# Fitting a nanobody to a helical face of a TetR regulator

The site on this target, a TetR family transcriptional regulator from Actinomycetota, posed a problem of mixed chemistry. Its helices displayed leucines, alanines and aromatic rings among arginines, aspartates and glutamates. A binder had to cover the nonpolar groups while leaving the neighbouring charges with either water or a partner.

Target sequence: MPTQARSRERLRRVLDAADELLSHEGPDSFTTTRIAGVAGIPVGSVYHYFPDKSAIVDALALRYWSDFEDLVAAAAESDERDPLPDPVGEVLEALAAGFRARPGFLALWYGGLRSERVRDATRPTRAAIARSIERILEVHWPDADETSRMTAAQMLVLAGDGLLREAFRIDPDGDQRLLDESKLMLSAYMDERLG

Starting nanobody (VHH): DVQLVESGGGVVQPGGSLRLSCVASGYTDSILYIGWYRQAPGKEREKVAHIALGDRLSYADSAKGRFTISRDESKNTVYLQMNSLRPEDTAAYYCRAFILSTFRDYWGQGTLVTVSS

This is the structural model for those sequences.
Amino acid sequence: MPTQARSRERLRRVLDAADELLSHEGPDSFTTTRIAGVAGIPVGSVYHYFPDKSAIVDALALRYWSDFEDLVAAAAESDERDPLPDPVGEVLEALAAGFRARPGFLALWYGGLRSERVRDATRPTRAAIARSIERILEVHWPDADETSRMTAAQMLVLAGDGLLREAFRIDPDGDQRLLDESKLMLSAYMDERLG
Amino acid sequence: DVQLVESGGGVVQPGGSLRLSCVASGYTDSILYIGWYRQAPGKEREKVAHIALGDRLSYADSAKGRFTISRDESKNTVYLQMNSLRPEDTAAYYCRAFILSTFRDYWGQGTLVTVSS
Repeated sequence: MPTQARSRERLRRVLDAADELLSHEGPDSFTTTRIAGVAGIPVGSVYHYFPDKSAIVDALALRYWSDFEDLVAAAAESDERDPLPDPVGEVLEALAAGFRARPGFLALWYGGLRSERVRDATRPTRAAIARSIERILEVHWPDADETSRMTAAQMLVLAGDGLLREAFRIDPDGDQRLLDESKLMLSAYMDERLG
Repeated sequence: DVQLVESGGGVVQPGGSLRLSCVASGYTDSILYIGWYRQAPGKEREKVAHIALGDRLSYADSAKGRFTISRDESKNTVYLQMNSLRPEDTAAYYCRAFILSTFRDYWGQGTLVTVSS
């Protein structure tokens, strides 16, 4: 009976171990053998669930992106309840805080471990994030049409990805000067596009 | 092949309760997450609740305090207990599972919940 529960627990331990290694040692030390050691399970058990480390990376990436979807959705729900005057800044700060809490994500996604299949598999999550941003934009620019807000939300996701990548490449806590310029640039865009 | 079959939808008055069931079949030994999504008419599909590895539960704010996700391992079934239902809960409810061994999402066909005043 608990065979499925036992399997899920071992999968969780593998992903937690992978996150730990990426967070503290980066991608070059990332091996199935080390992951098994940190997880406290035999390496043969890791191979039973994951044919190679790329499969572990892919699973961990999906877990990180699920976290970011939840973060932005929660920000949208909070903003609908209690709108703040700088919605672009609030989205960027929420994502930046999420990146600071997840140094393993930075190593994985921006450090060259990302596979093509995980890029494709995360597309629905990135679309959901854009929809949550559109909900925030609706609160602040209710008279703009939905298509314009959705386009602007998609632009925030696309541009924000590149801007946050560079901010966190420069400084593990996010280069504040670049983060501040990003808020200015994207806020000006939103005012021009939706105002 | 993995299949997800939902049941338990129906028509209920505001304040009522429903329990949705999702029976998973096929090889499901590497589920990353399994849970419930919904799509109201004219709206995008949104997460309601899911169970990730380590029995980590996640709820949309709209579901917290009213809905409970749970799993029965003996029946390979995931439940969504929905209490204090409101008209805005009216939607098609879908079971979703992401299976690592196939690296694919699997969706059920959906079960309709209508909360009518």

All structures and binding outcomes here were computed predictions, with nothing tested experimentally. Residues are numbered sequentially along each chain, not by an antibody scheme. Each variant was made from, and compared with, the template, meaning the best design up to that point.

## 1. L32->E

The mutation L32->E, in CDR1, weakened the modelled interaction. Leucine had rested against the target's L62, whereas the glutamate variant could not be placed with confidence. Burying a carboxylate beside a leucine probably cost hydration and offered no compensating partner.

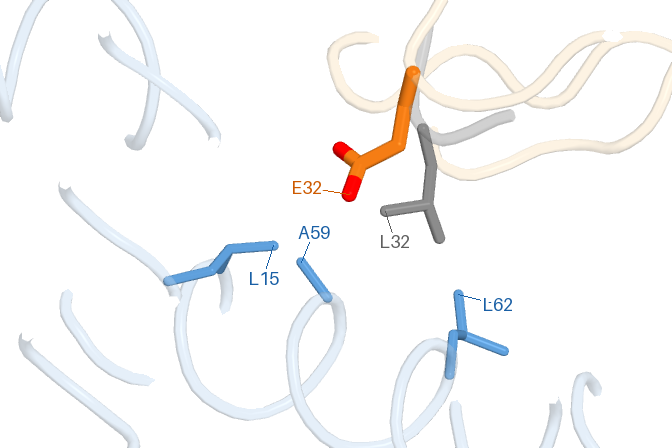
L32->E laid onto the template's pose, with the old side chain gray, the new one orange, and target residues L15, A59 and L62 blue. Here and below, any dashes link polar atoms that lie close in one sampled model; the description keeps to bonds found in a majority of the models.

## 2. G54->F

With G54->F in CDR2, the modelled interaction got weaker. The glycine had only grazed the target's E9 and R12, and no reliable pose emerged with phenylalanine. The ring may have lacked room, or the loop may have needed glycine's backbone freedom.

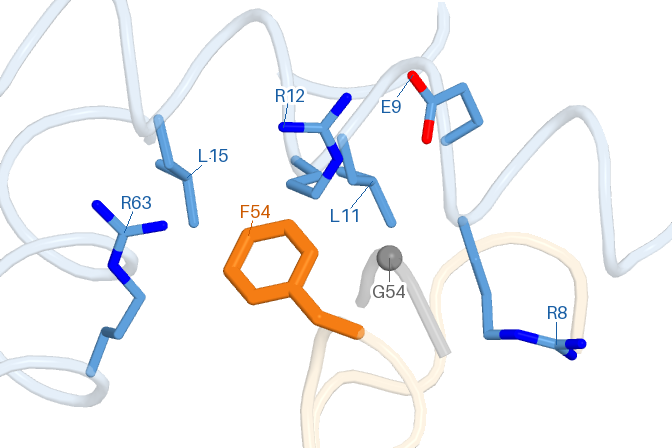
G54->F beside target residues R8, E9, L11 and R12.

## 3. F103->M

In CDR3, F103->M gave a weaker modelled interaction. The ring had lain against the target's D58, L62, R117, V118 and A121, and the variant's placement was uncertain. Methionine is also hydrophobic, but its flexible chain probably covered this broad patch less well than a flat ring.

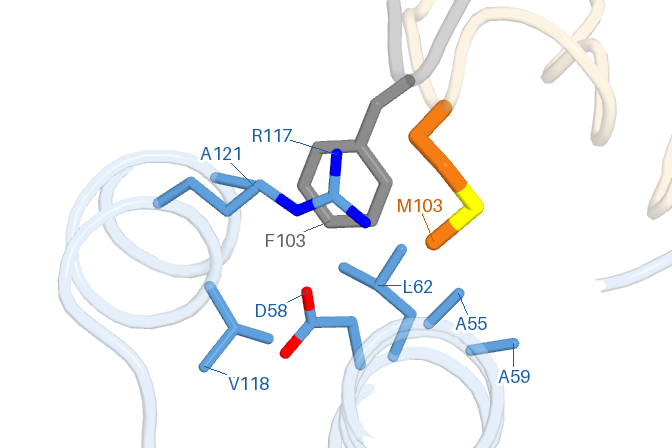
F103->M overlaid on the template's pose, near target residues D58, L62, R117, V118 and A121.

## 4. S30->I/R56->Y

Pairing S30->I/R56->Y made the modelled interaction weaker. The binder's S30 had brushed target L11, while its R56 had formed a salt bridge with target D67 despite the nearby positive charge of target R63. Losing that bridge was a plausible cause, but the mutations were not separated and no dependable pose resulted.

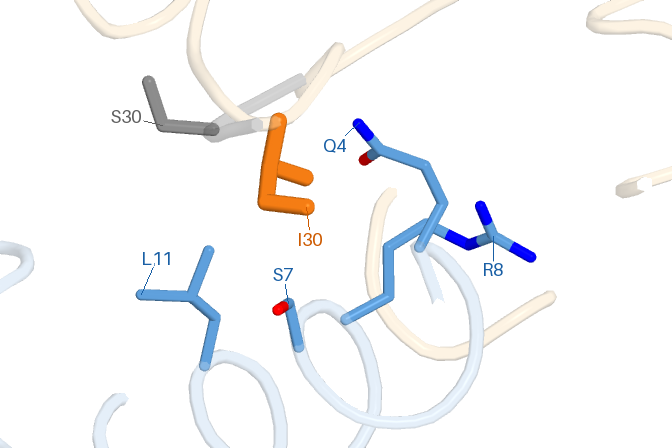
S30->I with target residues Q4, S7, R8 and L11.

## 5. L53->Q

The modelled interaction weakened with L53->Q, so the starting design remained the template. This CDR2 leucine had nestled among the target's R8, L11, R12 and L15; glutamine left the pose unresolved. Arginine stems can form a nonpolar surface together with leucines, which probably suited an amide poorly.

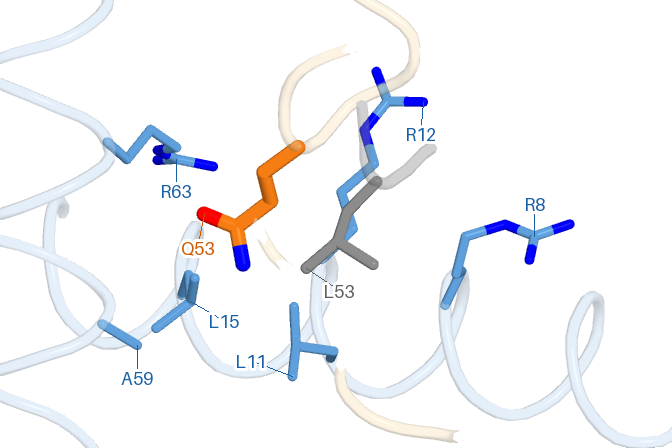
L53->Q among target residues R8, L11, R12 and L15.

## 6. S30->P/L32->F/L100->I

Together, S30->P/L32->F/L100->I made the modelled interaction much stronger, and this variant became the template. Where serine had scarcely reached target L11, P30 lay against the target's S7, R8, L11 and Y49. F32 kept target L62 and added L15 and A59. In CDR3, I100 retained target A59 and exchanged F50 for L11.

Elsewhere, binder R56 replaced binder K47 as the salt-bridge partner of target D70, binder L53 left target L15, and binder D61 stopped packing against target E77. Proline may have steadied CDR1 while phenylalanine covered more nonpolar surface, but no single mutation could be credited.

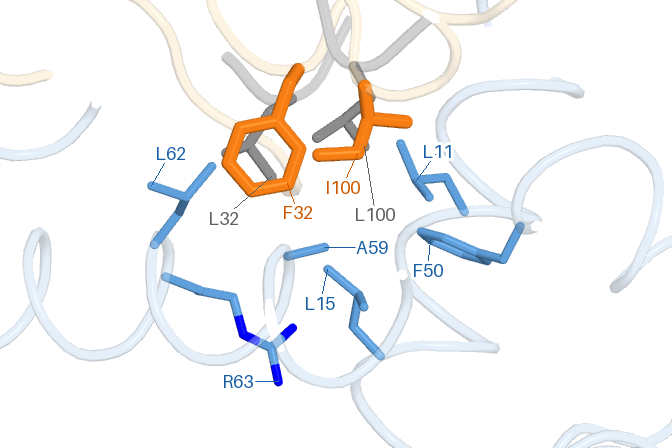
L32->F and L100->I with target residues L11, L15, F50, A59 and L62.

## 7. P30->T/L53->I/S101->P

A much weaker modelled interaction followed P30->T/L53->I/S101->P. In the template, P30 and L53 had both met the target's R8 and L11, while S101 had no consistent partner. The variant found no convincing pose. Removing one proline and adding another may have reshaped two loops, though the cause could not be isolated.

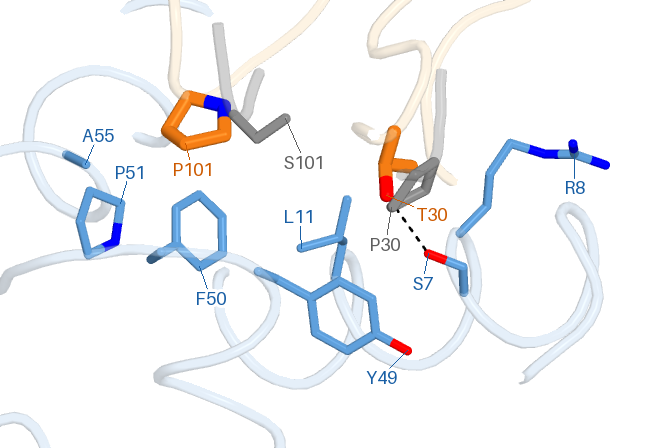
P30->T and S101->P with target residues S7, R8, L11, Y49 and F50.

## 8. Y27->S/F32->W

The CDR1 pair Y27->S/F32->W greatly weakened the modelled interaction. Y27 had touched target Q4, and F32 had sat among target L15, A59 and L62. No trustworthy pose remained. Tryptophan may have been too bulky there, but losing the tyrosine could also have mattered.

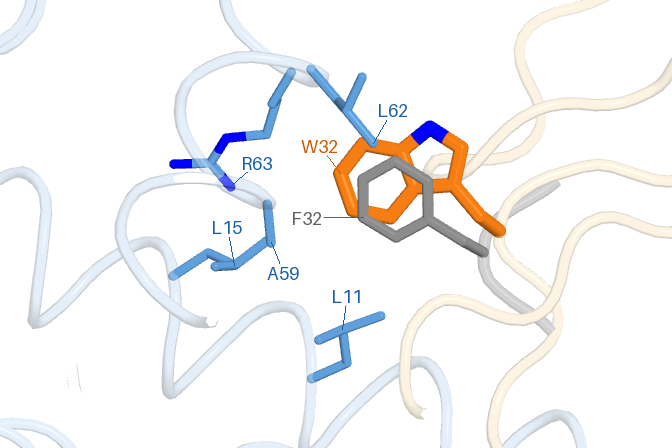
F32->W facing target residues L15, A59 and L62.

## 9. Y33->R/F103->W

With Y33->R/F103->W, the modelled interaction got stronger, and both mutations were carried forward. Binder position 33 stayed peripheral, trading a faint touch on target A121 for faint ones on L62 and S66. W103 met the same target residues as phenylalanine had: D58, L62, R117 and V118. Binder F32 lost target A59, and binder F98 lost target A121. The larger ring may have covered its patch more fully, but the contacts alone did not explain the gain.

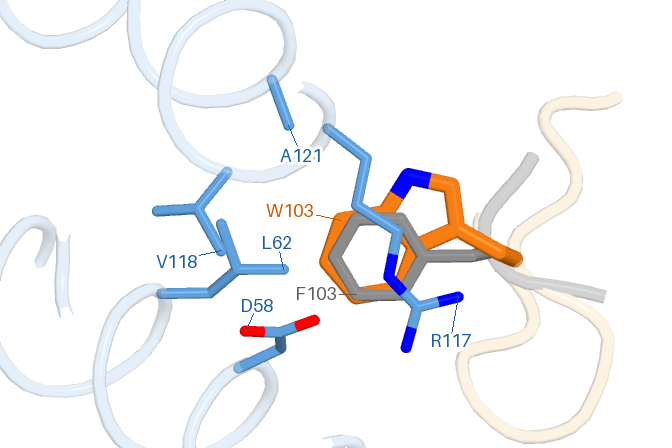
F103->W against target residues D58, L62, R117 and V118.

## 10. L53->V

On its own, L53->V strengthened the modelled interaction and entered the template. Valine kept the target's L11 and R12 but gave up R8, and binder F32 regained target A59. A shorter side chain that remained nonpolar, unlike the earlier glutamine, may have let the neighbouring loop settle closer.

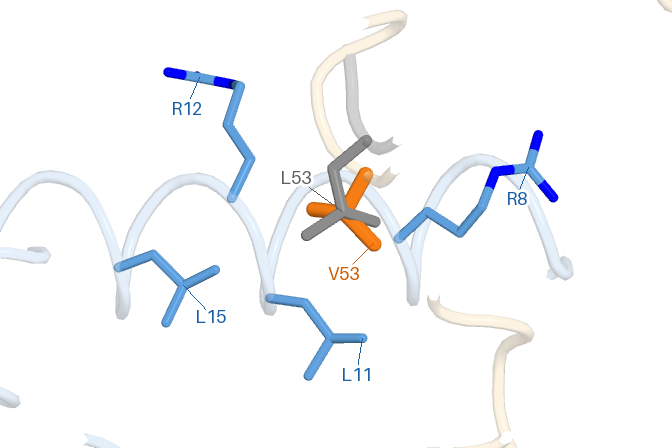
L53->V near target residues R8, L11, R12 and L15.

## 11. P30->S/W103->F

The double reversion P30->S/W103->F left the modelled interaction weaker. Serine lost proline's packing against target S7, R8 and L11 and only skimmed Y49, while binder Y27 came away from target Q4. F103 kept tryptophan's partners and added target V118 and A121. This pattern suggested a loosened CDR1, although the smaller ring could have contributed.

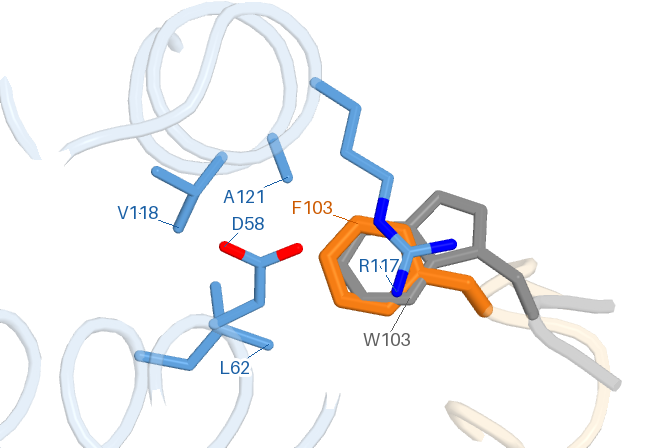
W103->F with target residues D58, L62, R117, V118 and A121.

## 12. R56->P

After R56->P in CDR2, the modelled interaction was far weaker. Arginine had formed a salt bridge with target D67 and leaned on target R63, whereas proline made no lasting contact. Those interactions apparently outweighed the repulsion between the arginines, though proline may also have distorted the backbone.

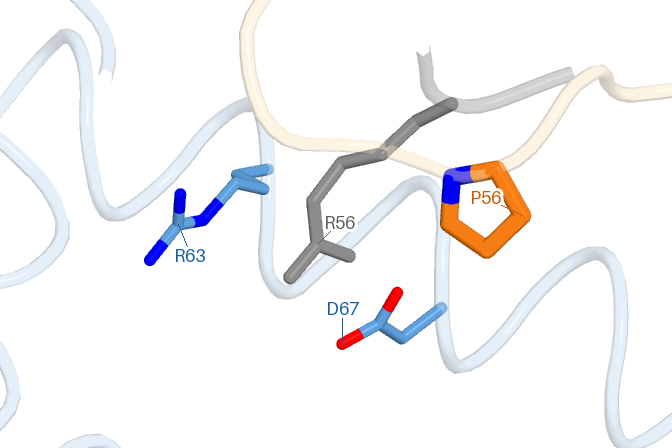
R56->P beside target residues R63 and D67.

## 13. R33->S/I100->L/W103->F

Combining R33->S/I100->L/W103->F weakened the modelled interaction sharply. Serine lost arginine's light contact with target L62 and S66. L100 met target F50 and A59, as isoleucine had in this template, and F103 kept tryptophan's partners while adding target A121. Binder D61 lost target A73. These modest changes did not account for so large a decline.

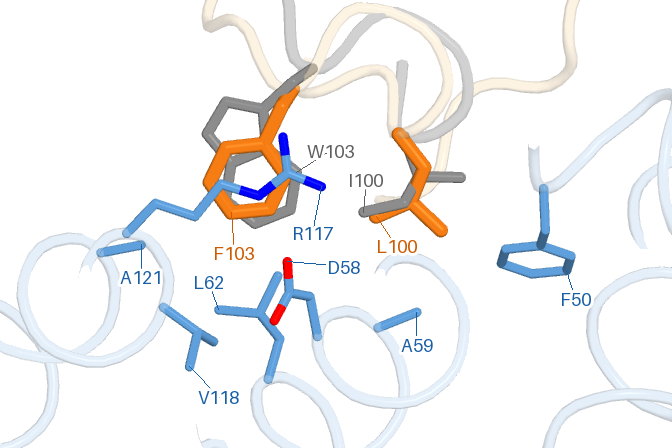
W103->F and I100->L with target residues F50, D58, A59, L62 and R117.

## 14. V53->P

The modelled interaction became much weaker with V53->P. Proline still touched the target's L11 and R12, but binder P30 lost target L11 and binder F32 lost target L62. New packing of binder R33 against target L62, and a hydrogen bond from binder S58 to target S66, did not compensate. A constrained CDR2 backbone may have shifted how CDR1 sat.

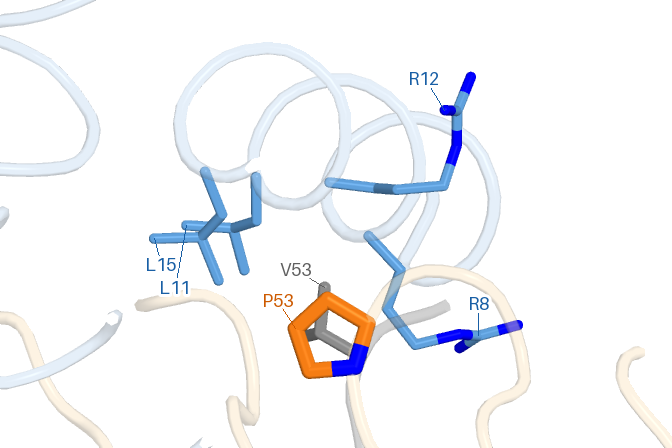
V53->P among target residues R8, L11, R12 and L15.

## 15. Y27->W/F32->L/Y59->K

The variant Y27->W/F32->L/Y59->K had a far weaker modelled interaction. Previously, binder Y27 had met target Q4, binder F32 had spanned target L15, A59 and L62, and binder Y59 had just reached target D70. The new complex could not be modelled confidently. Losing the ring at position 32 was one plausible cause, inseparable here from the other mutations.

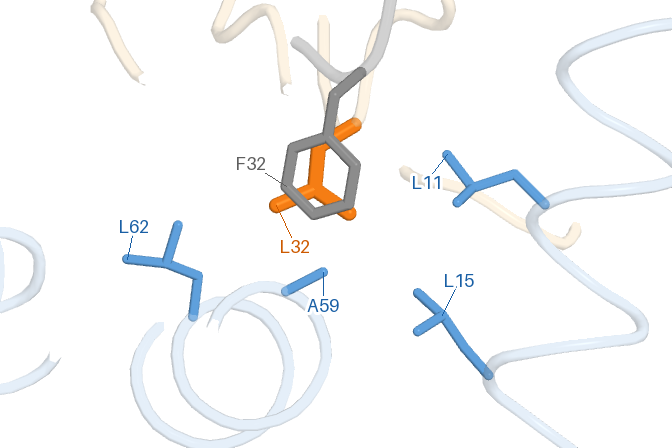
F32->L with target residues L11, L15, A59 and L62.

## 16. F32->I

Introducing F32->I alone made the modelled interaction much weaker. Phenylalanine's fit against target L15, A59 and L62 gave way to an uncertain pose. Because isoleucine is also hydrophobic, the ring's reach and flat shape probably mattered beyond its nonpolar character.

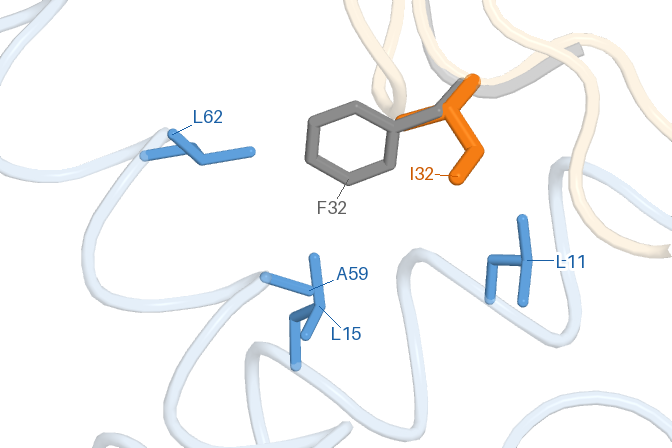
F32->I superimposed on the template's pose, with target residues L11, L15, A59 and L62.

## The final design and what the target favored

The best design was variant 10, carrying S30->P/L32->F/Y33->R/L53->V/L100->I/F103->W. Its modelled interaction was much stronger than the starting design's, and its interface was predicted with confidence.

Final sequence: DVQLVESGGGVVQPGGSLRLSCVASGYTDPIFRIGWYRQAPGKEREKVAHIAVGDRLSYADSAKGRFTISRDESKNTVYLQMNSLRPEDTAAYYCRAFIISTWRDYWGQGTLVTVSS

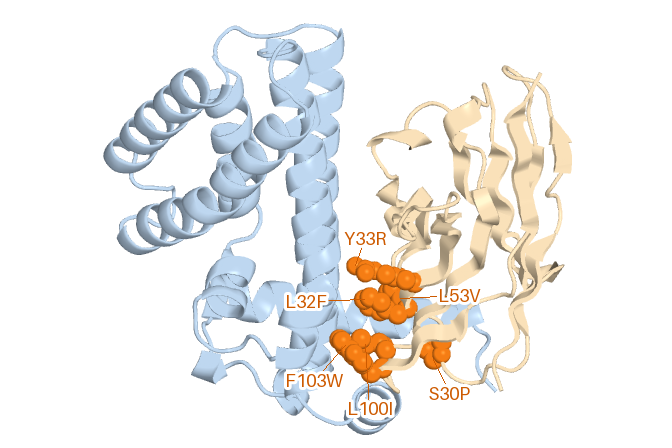
The whole final complex, with the target pale blue, the binder pale orange and side chains that differ from the start as orange spheres.

The predictions favored a closely shaped nonpolar core. Single mutations supported phenylalanine at binder position 32, against target L15, A59 and L62, and a compact valine at 53, against target L11 and R12. Binder position 103 did best with an aromatic ring over target D58, L62 and R117. Tryptophan there, P30 against the target's first helix and Y49, I100 beside target F50 and A59, and the peripheral R33 were supported only in combination.

Around that core, the preferred model paired polar groups. Binder R56 bridged to target D67, and binder S58 hydrogen-bonded to target D70. The binder's framework residues K47, D61, K64 and E73 formed salt bridges with target E69, R135, E77 and R8, respectively, although none was tested by mutation.

On the binder, the predictions argued against glutamate or isoleucine at 32, glutamine or proline at 53, phenylalanine at 54, proline at 56 and methionine at 103. Overall, they favored nonpolar side chains sized to each patch, bordered by complementary charges.